The target is a STAS domain-containing protein from Gammaproteobacteria, and the sequence used here may be just one domain of it.

Target sequence: MLEIKQNGAVLQFVGELNCHTVVAHWPFKLLATMPKQAVFDLGGLLHVDTAGLAWLIQQLAKAQQLGISLKFQQMPEQLRSLANVSDVLALLPTD

The binder is a 113-residue nanobody, starting from: DVQLVESGGGLVQPGGSLRLSCAASESIAGINALAWYRQGPGEQRELVAVILKGGSTAYADSVKGRFTISRDNAKNMVYLLMSNLRPEDTAVYYCNRGYEGPWGQGTQVTVSS

Structure prediction before any mutation:
Amino acid sequence: MLEIKQNGAVLQFVGELNCHTVVAHWPFKLLATMPKQAVFDLGGLLHVDTAGLAWLIQQLAKAQQLGISLKFQQMPEQLRSLANVSDVLALLPTD
Amino acid sequence: DVQLVESGGGLVQPGGSLRLSCAASESIAGINALAWYRQGPGEQRELVAVILKGGSTAYADSVKGRFTISRDNAKNMVYLLMSNLRPEDTAVYYCNRGYEGPWGQGTQVTVSS
């Protein structure tokens, strides 16, 4: 399960971001309605798989296309490790 | 490592209620996400409920409105209050801070019609 909760410019992700949960957010319509400076708070993600990581990278590309400065906060260590072994950690906009 | 021990399972009739408890060996005050998972017979373990340090919660659609997760940082306890139980809620319930383990023995909940 995955819940995405908005508080202003911050989207709080809670649960799991994987091949099963990303389907409900493809496309991610909420992104286009965000302020020009937006934050994904990832601290509530208990697990992310490669589909979830690909989805996050897609949101970065889409945000750039929309002129939205997107940052990630509170990246879980499991996600950081997955991004590292997938050779994409440097692409993620962390603090 | 924090050890998490589940208890409070049992046999209940459909429509019944149970409160599961998860006792931590160390302080949970600094742990951001704590969760309940369940695994039914022949099924994969699934996430049921999450509670964050700041109090935000999330639930699986199958249990929304029936289950309530809570945490008591002073007692190092996590709880799952289950109401209006159904036969499909029959599973071993696990408390954890992440999908990858380590996992405790869990506590069996059986809802028998």

Residues are numbered sequentially along each chain, not by an antibody scheme. The site spans the target's strand residues E3, K5, Q12 and V14, loop residues M1, G15, E16, G43, G44, L46, H47 and Q74, and helix residue Q78. All structures and binding effects here are computed, and none is measured.

## Mutant 1

Q: What does A58S do in the binder's CDR2?

A: Predicted affinity rises, and this mutant becomes the running best. Serine keeps alanine's packing against target E3 and V14 and adds hydrogen bonds to target E3 and K5. Binder S56 also gains a bond to target K5, while binder Y59 and K64 lose their links to target E3. The new contacts apparently outweigh those lost.

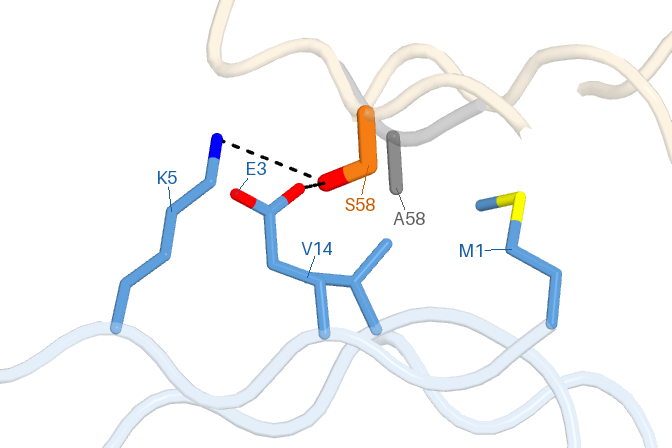
A58S near target M1, E3, K5 and V14, with the old side chain gray, the new one orange and target residues blue. Throughout, dashed lines are the polar contacts of just the one model drawn; the discussion ignores those that don't recur across predictions.

## Mutant 2

Q: How do V50I and Y59G fare together in CDR2?

A: The modelled interaction gets weaker, so neither is kept. Isoleucine meets target M1, V14 and L46 as valine did, but binder S58 loses its packing. Position 59 only grazes the target either way. Extra bulk at 50 or a looser backbone at 59 could be responsible.

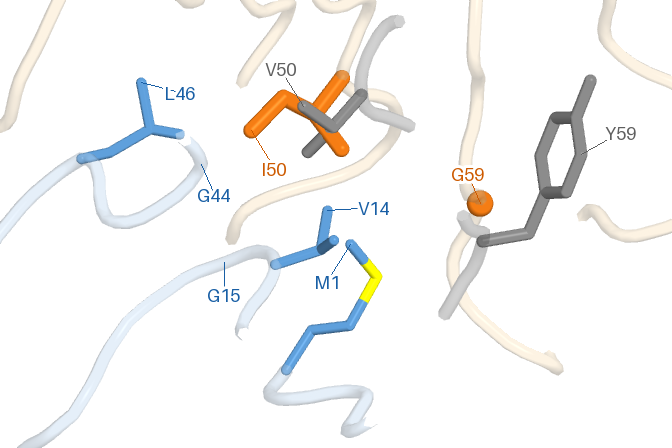
V50I and Y59G with target M1, V14 and L46.

## Mutant 3

Q: What if S56I in CDR2 is paired with Y99T in CDR3?

A: Predicted affinity holds level, and the running best stays. Position 56 trades a hydrogen bond to target K5 for packing against K5 and Q12. Position 99 gives up a backbone bond with target L46 and contact with Q78, and rests against target H47 instead.

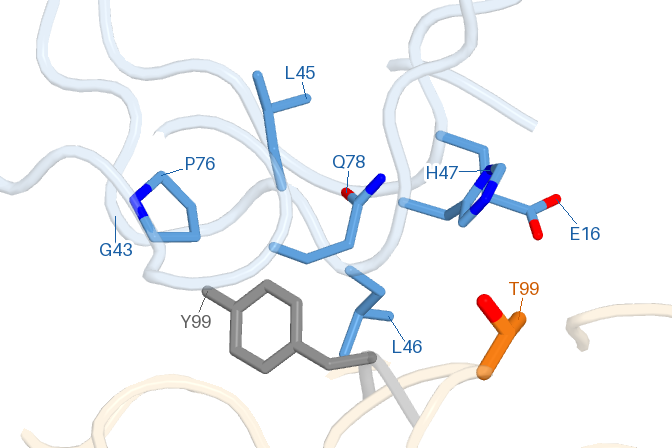
Y99T with target L46, H47 and Q78.

## Mutant 4

Q: What does S56P do on its own?

A: It ties by the score and is not kept. Proline cannot make serine's hydrogen bond to target K5 and only brushes K5 and Q12, which suggests that this bond contributes little.

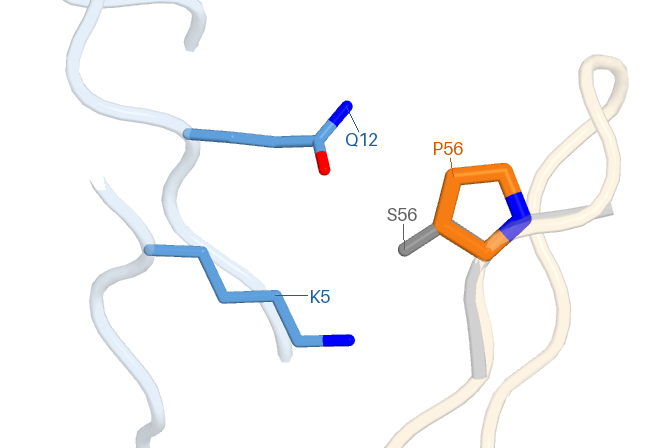
S56P beside target K5 and Q12.

## Mutant 5

Q: How does CDR2 respond to V50Y with S58T?

A: The mutant is predicted to bind far worse and is dropped. It cannot be placed reliably, so its contacts are unknown. Tyrosine may be too large for valine's place among target M1, V14 and L46, but its effect cannot be separated from threonine's.

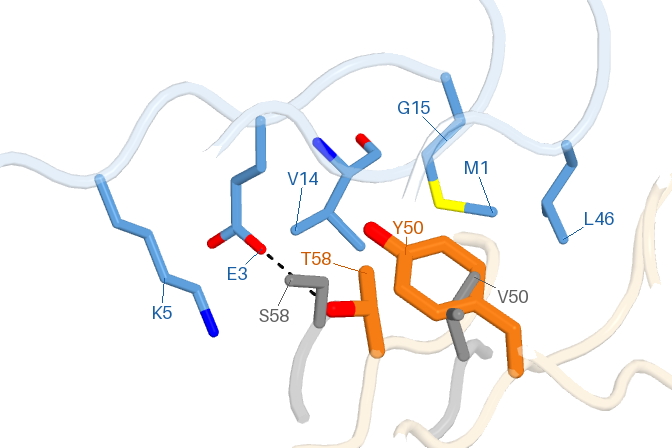
V50Y and S58T with target M1, E3, V14 and L46.

## Mutant 6

Q: What comes of G101Y in CDR3?

A: There is a predicted gain, and G101Y joins A58S in the running best. Neither glycine nor tyrosine touches the target steadily, although neighbouring binder E100 now lies against target Q78. Replacing a flexible glycine may help indirectly by shaping the loop.

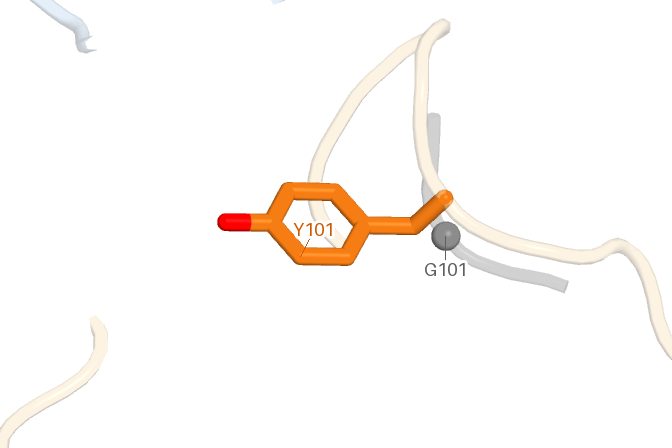
G101Y, with no target residue near enough to draw.

## Mutant 7

Q: What about A33M in CDR1 with T57D in CDR2?

A: Predicted affinity falls sharply, and both are discarded. The binder adopts a different pose. Position 33 leaves target G44 and L46 for A54, while position 57 loses its backbone bond to target K5 and scarcely reaches target T50. Either methionine's bulk or aspartate's charge might upset the original fit.

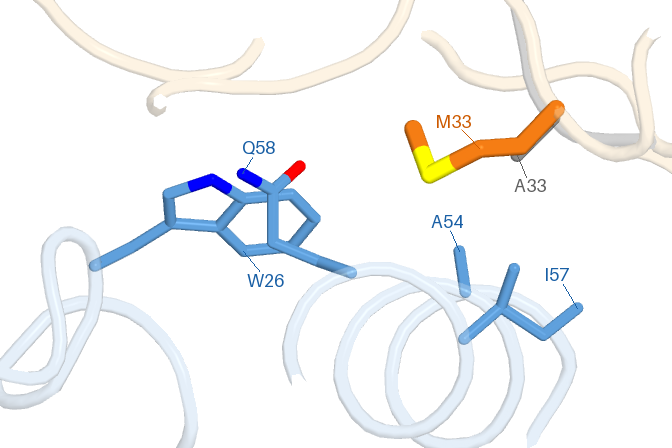
A33M near target W26, A54, I57 and Q58, with the old binder laid onto the new pose.

## Mutant 8

Q: What is the effect of E100L in CDR3?

A: The modelled interaction is about as strong as before, so glutamate stays. Leucine leans on target Q78 just as glutamate does, implying that this contact needs no charge.

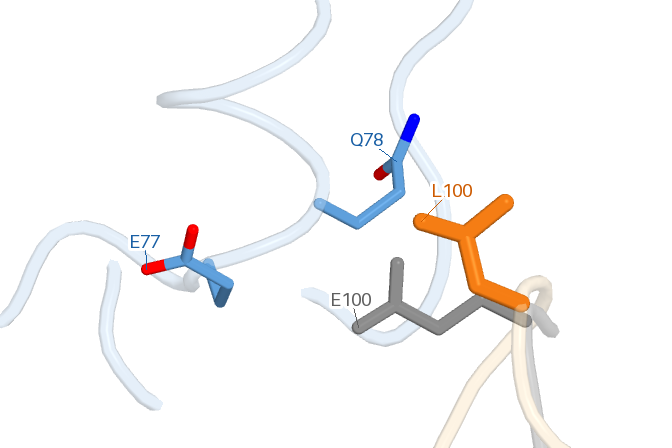
E100L beside target E77 and Q78.

## Mutant 9

Q: How does E100H compare with the running best?

A: It is predicted to bind about equally well and is set aside. Histidine retains the contact with target Q78 and adds a hydrogen bond to target H47. Such a bond may do little more than replace one to water.

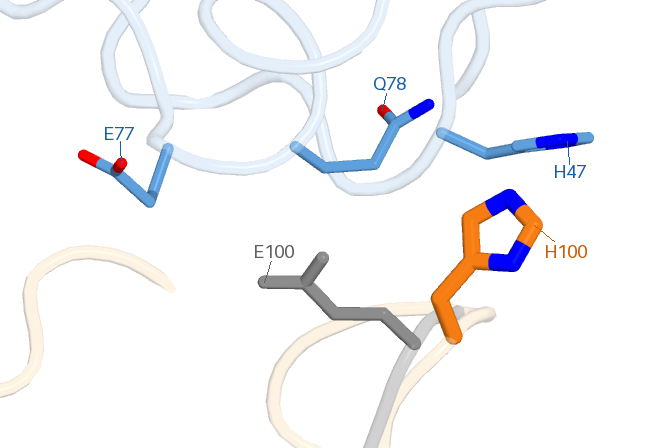
E100H with target H47, E77 and Q78.

## Mutant 10

Q: What happens with N32H in CDR1?

A: Predicted affinity hardly moves, and asparagine remains. Its hydrogen bond to the backbone of target G43 gives way to histidine packing against the same residue, apparently an even exchange.

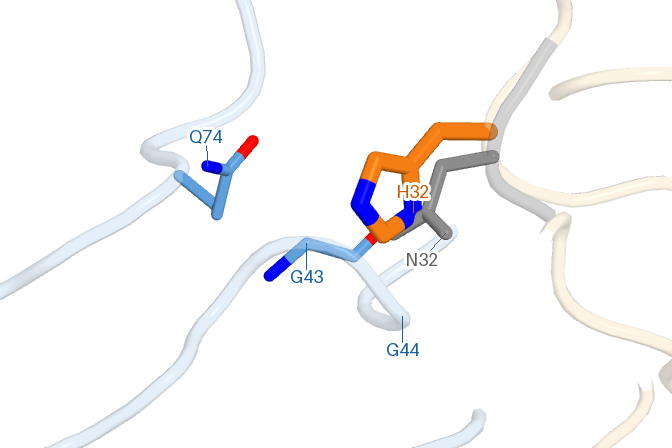
N32H near target G43, G44 and Q74.

## Mutant 11

Q: What does V50L do by itself?

A: It brings a large predicted loss and is rejected. Leucine still touches target V14 and L46 but loses M1, and binder S58 stops packing against target E3. Since both side chains are hydrophobic, this patch seems to select for valine's size and shape.

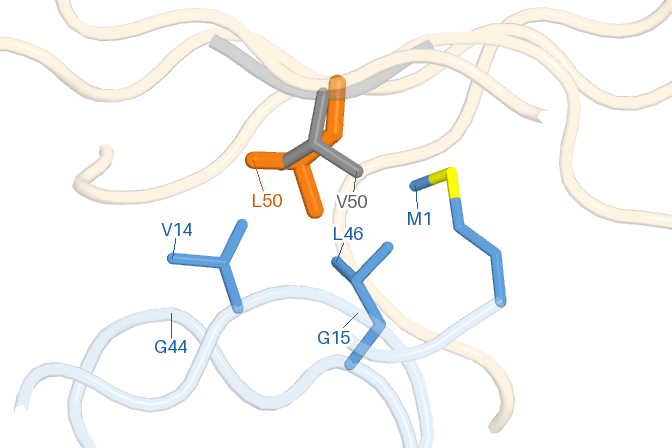
V50L among target M1, V14 and L46.

## Mutant 12

Q: How does Y99E fare in CDR3?

A: It is inferior by the score and is not retained. Contact with target H47 survives, but the backbone bond with target L46 goes. The new carboxylate also sits close to target E16, where the two negative charges probably repel.

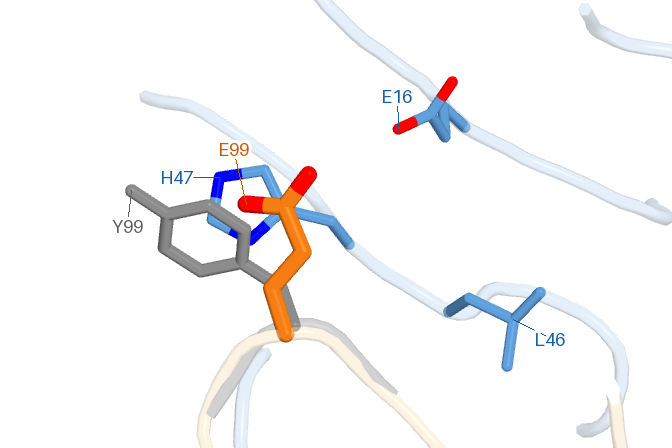
Y99E with target E16, L46 and H47.

## Mutant 13

Q: What follows from combining Y99R and E100D?

A: The modelled interaction gets stronger, and both changes enter the running best. Arginine lacks the backbone bond with target L46, but packs against target H47 and E16 and forms a salt bridge with the latter. Binder Y37 gains a hydrogen bond to target E16 too, while D100 maintains contact with target Q78. Charge pairing is a plausible cause, though neither change is tested alone.

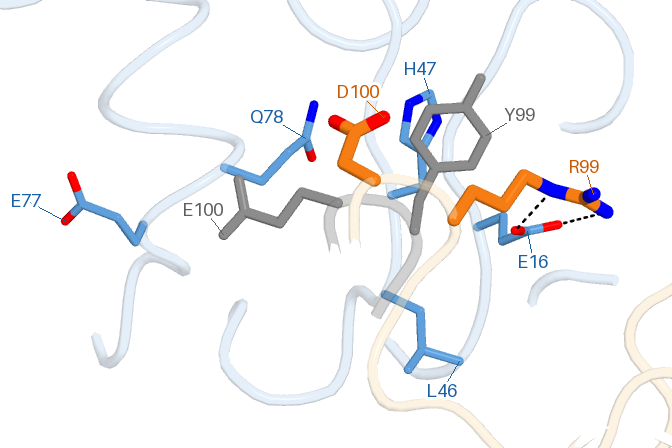
Y99R and E100D with target E16, H47 and Q78.

## Mutant 14

Q: What do A33G and S56D do together?

A: There is no clear predicted gain or loss, and neither is adopted. Glycine gives up most of alanine's contact with target G44 and L46, and aspartate bonds to target Q12 but no longer K5. Binder A35 and L52 lose touch with target L46 and Q12, respectively. The contacts do not explain why these losses cost so little.

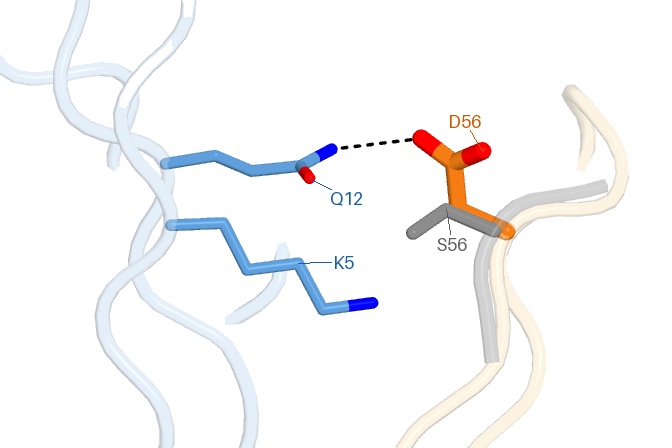
S56D beside target K5 and Q12.

## Mutant 15

Q: What is the result of A33D alone?

A: Predicted affinity falls, so alanine stays. Aspartate still sits against target G44 and L46, but binder L52 and S56 lose their contacts with target Q12. Placing a charge against a hydrophobic leucine is probably costly.

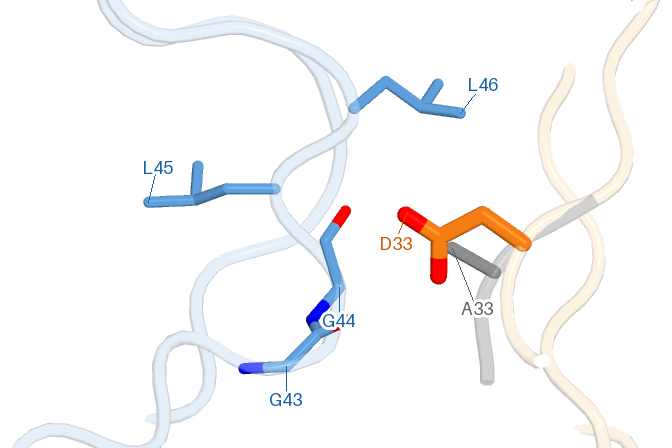
A33D near target G43, G44 and L46.

## Mutant 16

Q: How does S58I affect the design?

A: It comes out even by the score, and serine is retained. Isoleucine loses the hydrogen bond to target E3 but packs against M1 as well as E3 and V14. Binder K64 regains its salt bridge with target E3, while binder V50 loses target M1, and binder L52 and S56 lose target Q12. A hydroxyl at 58 thus seems replaceable by other contacts.

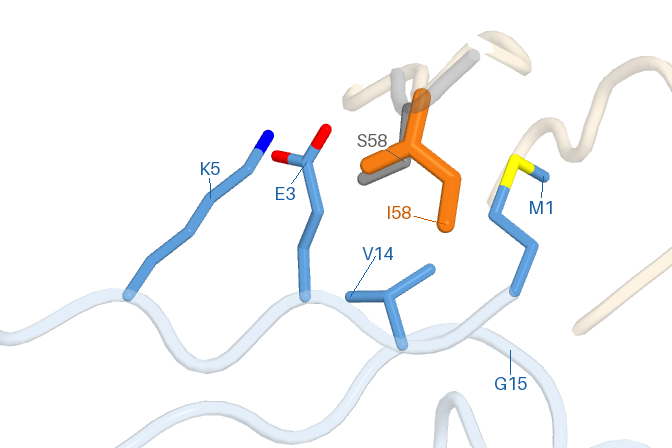
S58I with target M1, E3 and V14.

## Mutant 17

Q: What happens when CDR3 takes G98P and R99L?

A: The modelled interaction gets much weaker, and the running best stands. No dependable pose emerges. Leucine cannot reproduce arginine's salt bridge with target E16, and proline may distort the loop where glycine skimmed target L46. Either or both could matter.

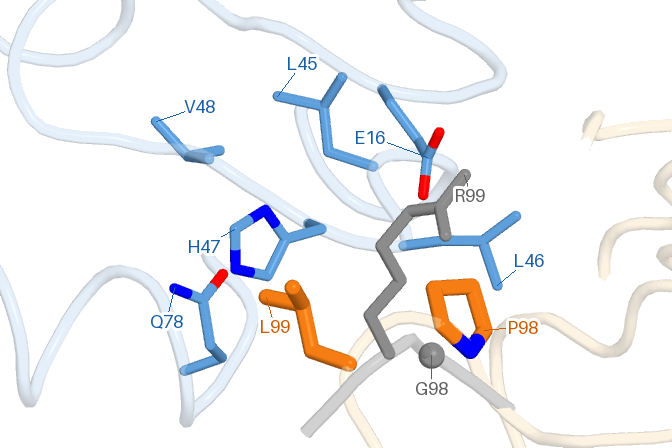
G98P and R99L near target E16, L46 and H47, with the mutant laid onto the earlier design's pose.

## Mutant 18

Q: What does S56Y do in CDR2?

A: Predicted affinity is essentially unchanged, and the change is not kept. Tyrosine swaps serine's hydrogen bonds to target K5 and Q12 for one to E3, and lies across target E3, K5 and V14. Contacts lost by binder L52, T57 and S58 may offset this.

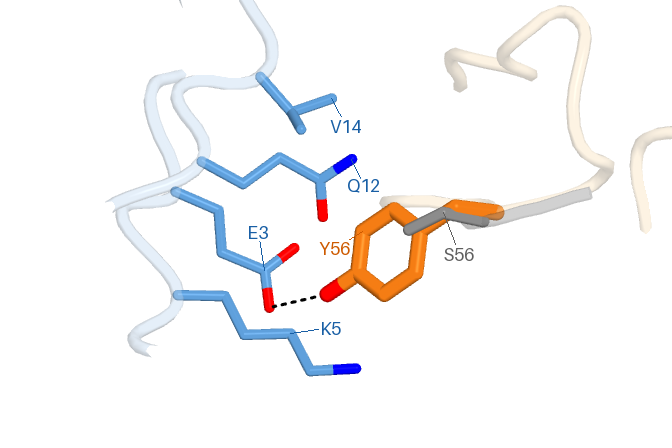
S56Y with target E3, K5, Q12 and V14.

## The overall best

Mutant 13, carrying A58S, Y99R, E100D and G101Y, is the overall best. It is predicted to bind far better than the starting design, and its interface is modelled with confidence.

Final sequence: DVQLVESGGGLVQPGGSLRLSCAASESIAGINALAWYRQGPGEQRELVAVILKGGSTSYADSVKGRFTISRDNAKNMVYLLMSNLRPEDTAVYYCNRGRDYPWGQGTQVTVSS

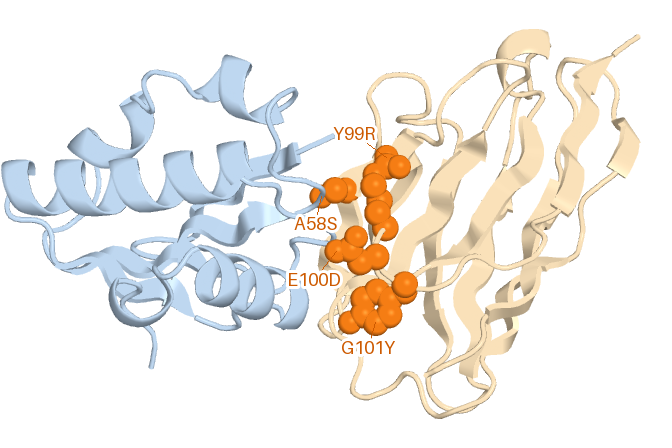
The whole final complex, with the target pale blue, the binder pale orange and side chains that differ from the start as orange spheres.

## What this target wants

The predictions favor a closely fitted hydrophobic centre, with binder A33, A35, L47, V50 and L52 covering the patch around target M1, V14 and L46. Valine is preferred at binder position 50, and a small, uncharged residue at 33.

Around that centre, they favor arginine at binder position 99, tested together with D100, which joins binder Y37 in engaging target E16. Serine or isoleucine suits position 58, against target E3 and V14. Tyrosine is favored over glycine at 101 despite making no steady contact. Binder positions 56 and 100 tolerate varied side chains, and 32 accepts histidine.

The predictions argue against larger residues at 50 and negative charge at 33 or 99. They also disfavor the pairs A33M with T57D and G98P with R99L, although the share of each change is unresolved.